The target is a YqcC-like domain-containing protein from Vibrio.

Target sequence: MSVVFDTNRSRRLLQLFEELKSQLVLLDEWQQSPPSAERLASSQPFAVDTLSASEWLQWVFLPKMTQLIHSQQMLPSGFEITPYFEQVWQTQTQFRELLVILSHIDKECA

Starting minibinder sequence: SLEEWFNSLSTDDKVFYLEFIFSAIVADGRRAAKAEMAAKGITDKKEISKAVDKVLAELFKGNNEFMKEFKKAEAAQ

A model of the two together, with the target as the first chain:
Amino acid sequence: MSVVFDTNRSRRLLQLFEELKSQLVLLDEWQQSPPSAERLASSQPFAVDTLSASEWLQWVFLPKMTQLIHSQQMLPSGFEITPYFEQVWQTQTQFRELLVILSHIDKECA
Amino acid sequence: SLEEWFNSLSTDDKVFYLEFIFSAIVADGRRAAKAEMAAKGITDKKEISKAVDKVLAELFKGNNEFMKEFKKAEAAQ
Repeated sequence: MSVVFDTNRSRRLLQLFEELKSQLVLLDEWQQSPPSAERLASSQPFAVDTLSASEWLQWVFLPKMTQLIHSQQMLPSGFEITPYFEQVWQTQTQFRELLVILSHIDKECA
Repeated sequence: SLEEWFNSLSTDDKVFYLEFIFSAIVADGRRAAKAEMAAKGITDKKEISKAVDKVLAELFKGNNEFMKEFKKAEAAQ
């Protein structure tokens, strides 16, 4: 399988990442200091045992995806992260716009 | 090849990509649990959420065990 780096997809993703950050800031979920190294070293997916969903997005997902884009490395494809966040935030309607942004990210990486 | 590419990654990068594969499994598990509740005629959101949570807890447990073994195998290389 040959993967050609898609500059337009990368630009759209970086914009979606900025929108995601803006929503986390608006929701007062954007932190100024990182979690401890112990919490960041979780072996569980989404760091479900040590990080909140917002912390995983800020400290794991966004930095790693941005690094991959800037290094022109292969992005994950075929993933679908939105359903996890839908479950976590199902009773917290303030996260609705953030879920929309995540769904757009899933579509870009389909 | 995709296999050659994956094998060339650091263990941390392999773990990151495996988490994305697992996200699709979580998505499928959630959809299946909701479909099962719908087939039983259950529409109460709290009951549906409990059913989804149960399925996801089992999937996360299995993935955690898999990931521990995966990291162990990577360290032995």

Nothing here is measured experimentally: structures and binding effects alike are computational predictions.

The starting sequence is the first working design, and its F22, in helix 2, rests against the target's P45. Should we worry that F22->Y might wreck binding?

Prediction: Yes, binding is expected to worsen greatly, so F22 stays. This candidate has no reliable modelled complex to inspect. Tyrosine adds only a hydroxyl, which may be hard to accommodate in a snug, nonpolar spot.

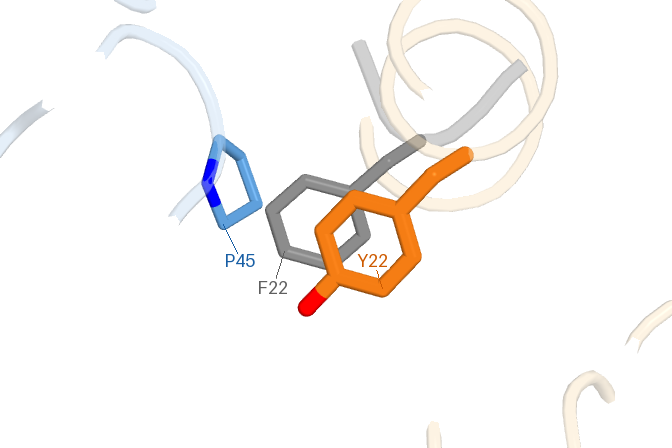
The binder's F22->Y beside target P45, with the old side chain gray, the new one orange and the target's residue blue. These views use one predicted model apiece and draw its polar contacts as dashes; some don't hold up in repeat predictions, and the text doesn't count them.

Binder R31, also in helix 2, forms a salt bridge with target E80. What does R31->Y do to the strength of the complex?

Prediction: It sharply weakens computed binding, and R31 is kept. The binder's placement becomes uncertain. A neutral tyrosine cannot supply the charge that pairs with E80, a plausible cause of the loss.

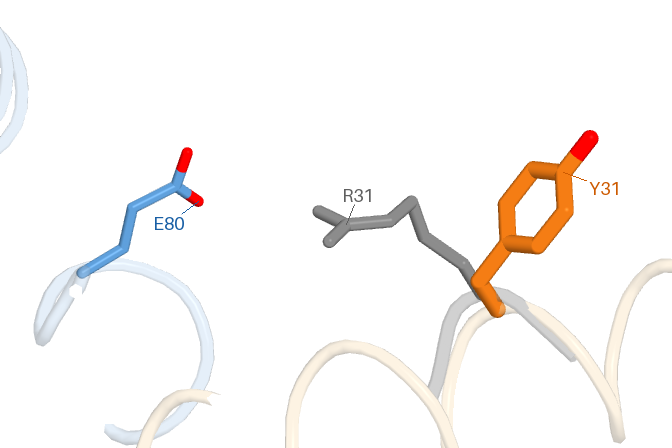
The binder's R31->Y beside target E80.

In helix 3, binder D53 makes a hydrogen bond to target Q87. Is D53->N harmful or helpful?

Prediction: Neither, apparently, and the working design is unchanged. Asparagine is nearly the same size as aspartate and keeps the bond to Q87, which suggests that this contact does not need a negative charge.

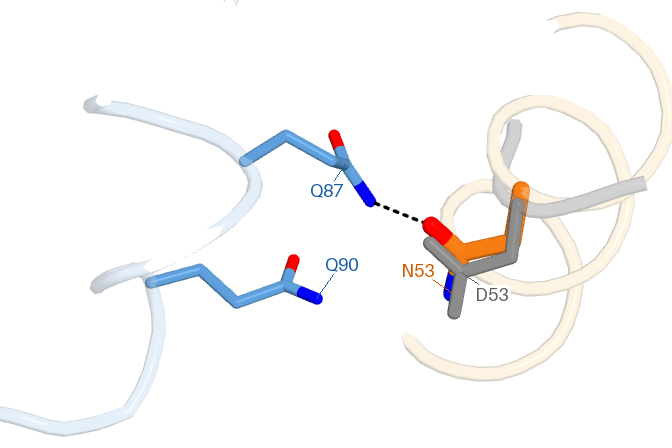
The binder's D53->N with target Q87 and Q90.

Next door, binder V52 leans on the same target residue, Q87. Should we expect V52->S to leave binding intact, or change it?

Prediction: Expect a large change for the worse, so V52 stays. No dependable bound arrangement emerges. Serine is smaller and more polar than valine, and probably removes nonpolar surface that helps seat helix 3.

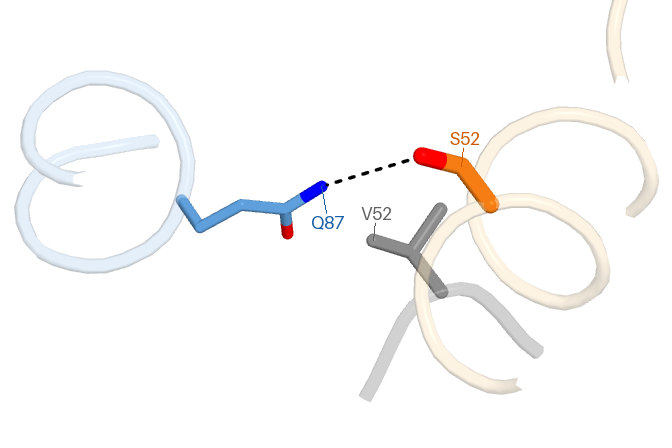
The binder's V52->S beside target Q87.

Binder A27, in helix 2, lies against target E80 and P83. Is there reason to fear that A27->W will spoil binding?

Prediction: Yes, predicted binding is far poorer, and alanine is retained. The candidate cannot be placed on the target with confidence. Alanine lets a helix approach closely, and there is likely no room here for tryptophan's double ring.

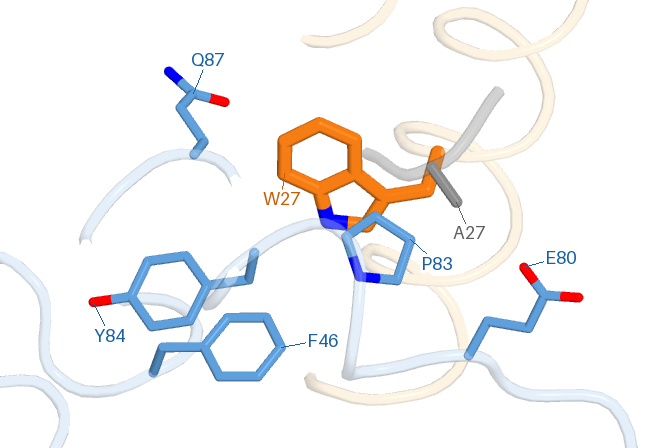
The binder's A27->W among target F46, E80, P83, Y84 and Q87.

Return to binder D53 and its hydrogen bond from helix 3 to target Q87. How does D53->E affect the strength of the complex?

Prediction: The complex is computed to be much weaker, with no trustworthy geometry, and D53 remains. Glutamate keeps the charge but adds a carbon. Since asparagine is tolerated, reach seems to matter more here than charge.

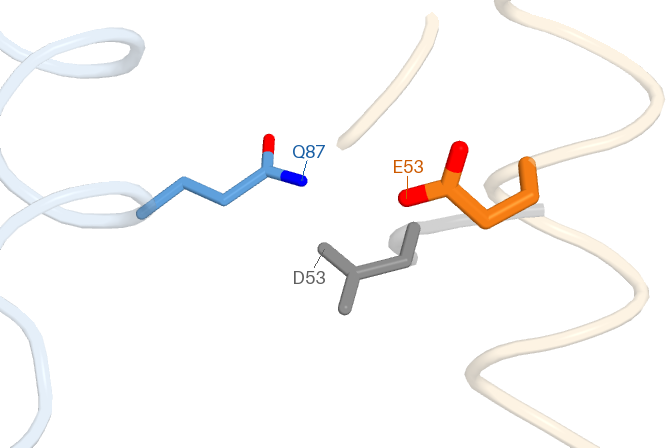
The binder's D53->E beside target Q87.

Binder R30, in helix 2, touches the target's P83, forms a salt bridge with its E86 and hydrogen-bonds to its Q87. Does R30->F hurt or help?

Prediction: Neither, it seems, and the mutation is not adopted. The ring lies against target P83 and Q87 without arginine's polar bonds. Elsewhere, binder S23, V26 and K71 lose their respective contacts with target F46, Y84 and S43. The new nonpolar packing may roughly offset these losses.

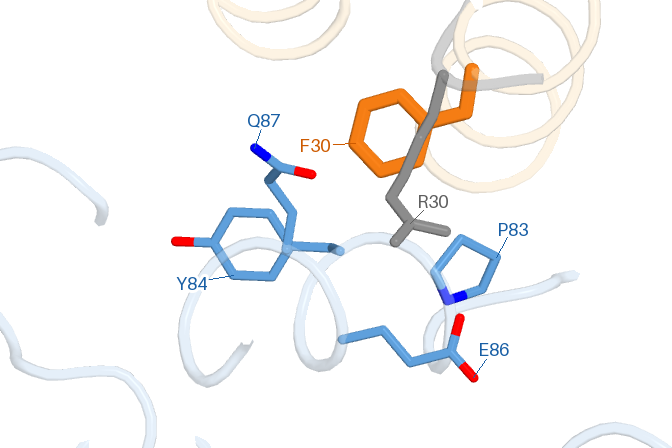
The binder's R30->F with target P83, Y84, E86 and Q87.

Binder R30 therefore still engages target P83, E86 and Q87. Would R30->I leave binding as it is, or alter it?

Prediction: It alters predicted binding greatly for the better, and this candidate becomes the working design. Isoleucine touches only target P83, while binder F20 parts from target I81 and binder L56 eases away from target Q87. These contacts alone do not explain the gain. Perhaps a compact, branched side chain fits beside the proline better than flexible arginine or bulky phenylalanine.

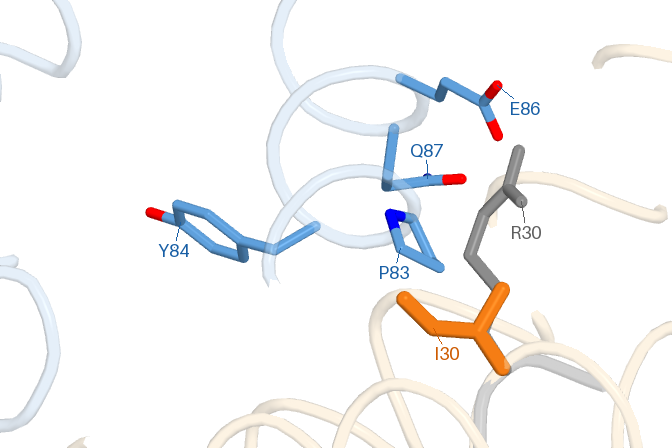
The binder's R30->I with target P83, Y84, E86 and Q87.

Earlier in helix 2, binder E19 sits against P45 in a target loop. Should we worry that E19->Q might ruin binding?

Prediction: No, it is expected to enhance binding, and Q19 joins I30 in the working design. Glutamine hydrogen-bonds to the backbone of target S42, S43 and Q44, and nestles against S43, Q44 and P45. Binder V15 and M67 also reach target S43, and binder F20 meets target W56, though binder V26 leaves target Y84. Unlike glutamate, glutamine can donate hydrogen bonds as well as accept them, which probably suits the loop's exposed backbone.

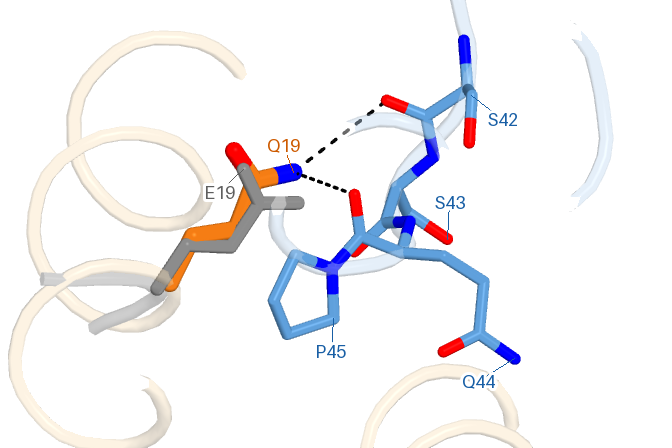
The binder's E19->Q along target S42, S43, Q44 and P45.

In helix 1, binder L2 contacts target M74. What does L2->Y do to the strength of the complex?

Prediction: Nothing notable is computed, so L2 stays. Tyrosine touches the same methionine and gains no other partner, suggesting that either side chain offers enough nonpolar surface.

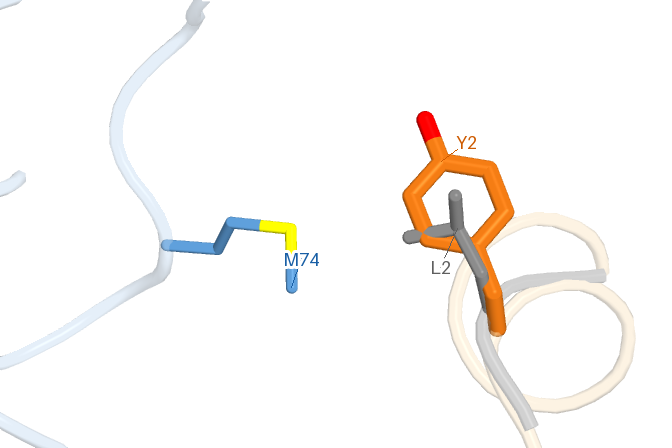
The binder's L2->Y beside target M74.

In the working design, F16 of helix 2 rests on target K64. Is F16->W harmful or helpful?

Prediction: Apparently neither, and F16 is kept. Tryptophan spreads across target K64, M65, L68 and P76. Binder Y17, S23 and V26 gain contacts with target L68, I81 and Y84 respectively, while binder M67 loses target S43. The contacts do not reveal why this broader footprint brings no predicted benefit.

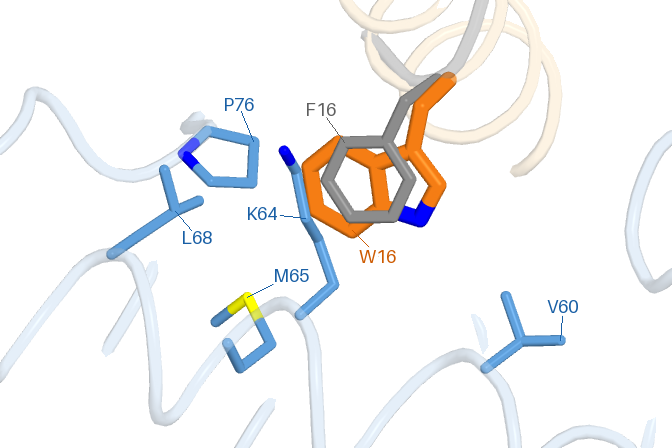
The binder's F16->W among target V60, K64, M65, L68 and P76.

With I30 and Q19 now in place, binder D53 still hydrogen-bonds to target Q87. Should we expect D53->N to leave binding intact in this setting, or change it?

Prediction: Modelled binding stays intact, and D53 is again retained. Asparagine preserves the bond to Q87. Binder V26 regains target Y84, and binder Q19 loses its bond to the backbone of target S42. Once more, the charge appears dispensable when the length is preserved.

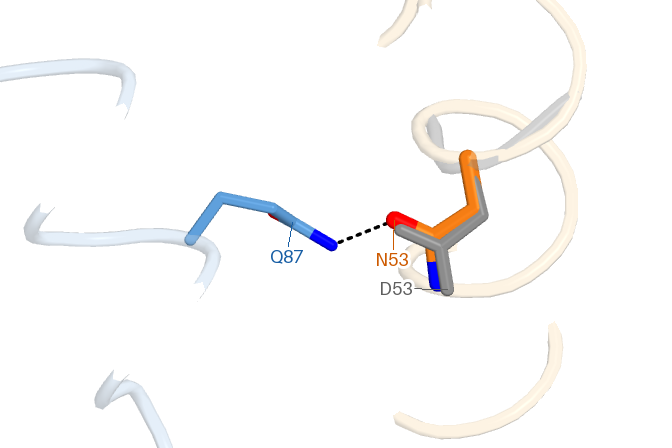
The binder's D53->N beside target Q87.

Binder F20, in helix 2, sits in a hydrophobic patch formed by target W56, F61, P76 and F79. Need we fear that F20->M will wreck binding?

Prediction: No, binding is predicted to improve, and M20 enters the working design. Methionine touches the same residues, while binder F16 picks up target M65 and P76. A flexible chain may conform to this patch better than a rigid ring, letting the neighbouring turn of helix settle in.

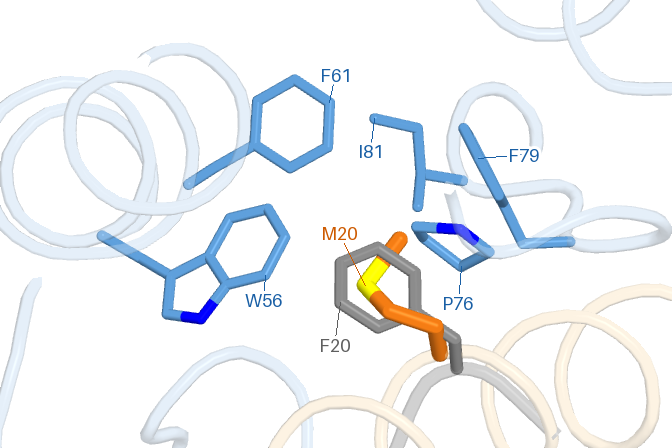
The binder's F20->M among target W56, F61, P76, F79 and I81.

Binder A33, farther along helix 2, has no consistent contact with the target. What does A33->T mean for the strength of the complex?

Prediction: Computed strength is about the same, and A33 stays. Threonine finds no lasting partner either, so the position probably lies outside the interface.

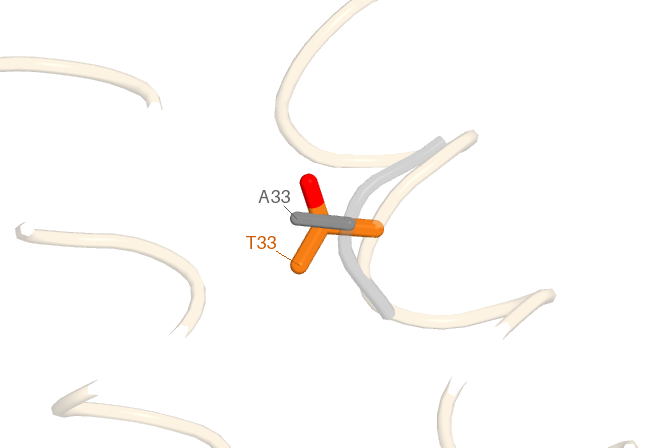
The binder's A33->T, with no target residue close enough to draw.

In helix 3, binder L56 only grazes target Y84 and Q87. Does L56->F do harm or good?

Prediction: Harm, apparently, so leucine remains. Phenylalanine makes fuller contact with both residues, yet predicted binding falls. The contacts do not account for this, though the larger ring might strain the packing of the binder's own helices.

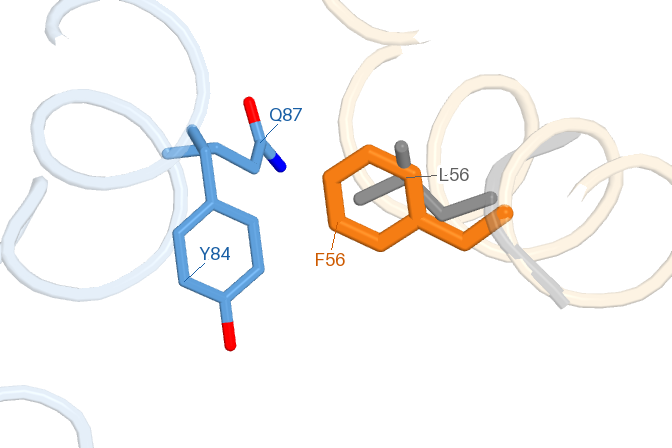
The binder's L56->F with target Y84 and Q87.

Binder A24, in helix 2, lightly brushes target G78 and E80. Should we expect A24->K to preserve binding, or change it?

Prediction: Expect binding to stay much the same, and the working design keeps A24. Lysine forms a salt bridge with target E80. That glutamate already pairs with binder R31, so another positive charge may add little.

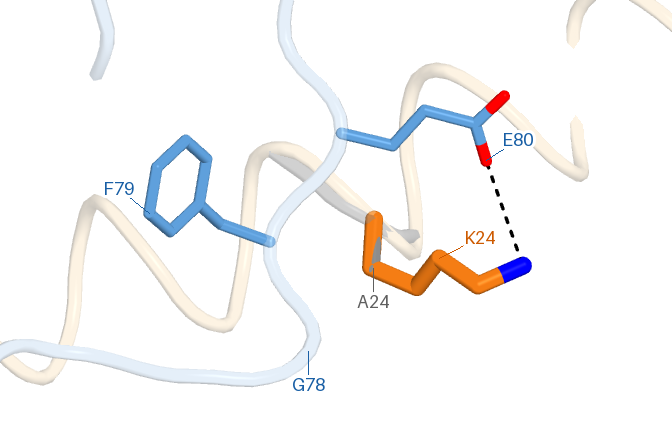
The binder's A24->K with target G78, F79 and E80.

The best design in the series carries R30->I, E19->Q and F20->M. It has a confidently modelled interface and is predicted to bind far better than the start.

Final sequence: SLEEWFNSLSTDDKVFYLQMIFSAIVADGIRAAKAEMAAKGITDKKEISKAVDKVLAELFKGNNEFMKEFKKAEAAQ

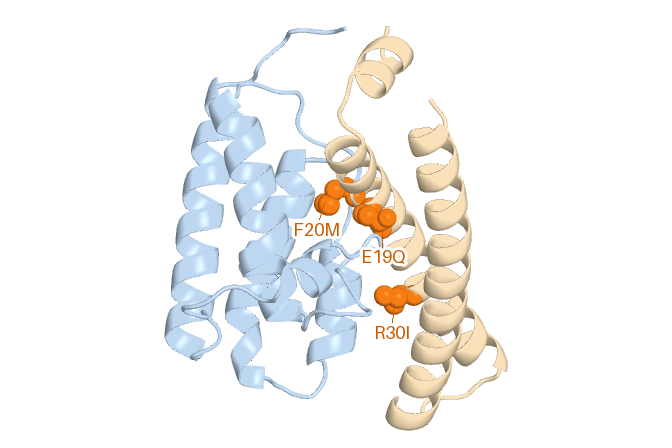
The whole final complex, with the target pale blue, the binder pale orange and the side chains that differ from the start as orange spheres.

What does this target want from a binder? The predictions favor an interface carried mainly by helix 2, with side chains that fit rather than merely fill space. They prefer a neutral amide at binder position 19 for the target's S43 to P45 loop, flexible methionine at 20 for its W56, F61, P76 and F79 patch, and compact, branched isoleucine at 30 against its P83.

Around these, the predictions favor keeping binder F22 on target P45, small A27 against target E80 and P83, and positive R31 paired with E80. From helix 3, target Q87 is well served by nonpolar V52 and a short polar residue at 53, either aspartate or asparagine. Binder L2 and F16 tolerate the larger aromatics tried, without benefit. The modelled interface also pairs binder D13 with target K64 and sets binder F60 against target P45, F46, V48 and Y84, although no candidate tests those binder positions.

The predictions argue against a hydroxyl on the binder's ring at 22, great bulk at 27, tyrosine in place of the charge at 31, serine at 52, a longer acid at 53 and phenylalanine at 56. Extra contacts or an added salt bridge do not by themselves promise stronger predicted binding.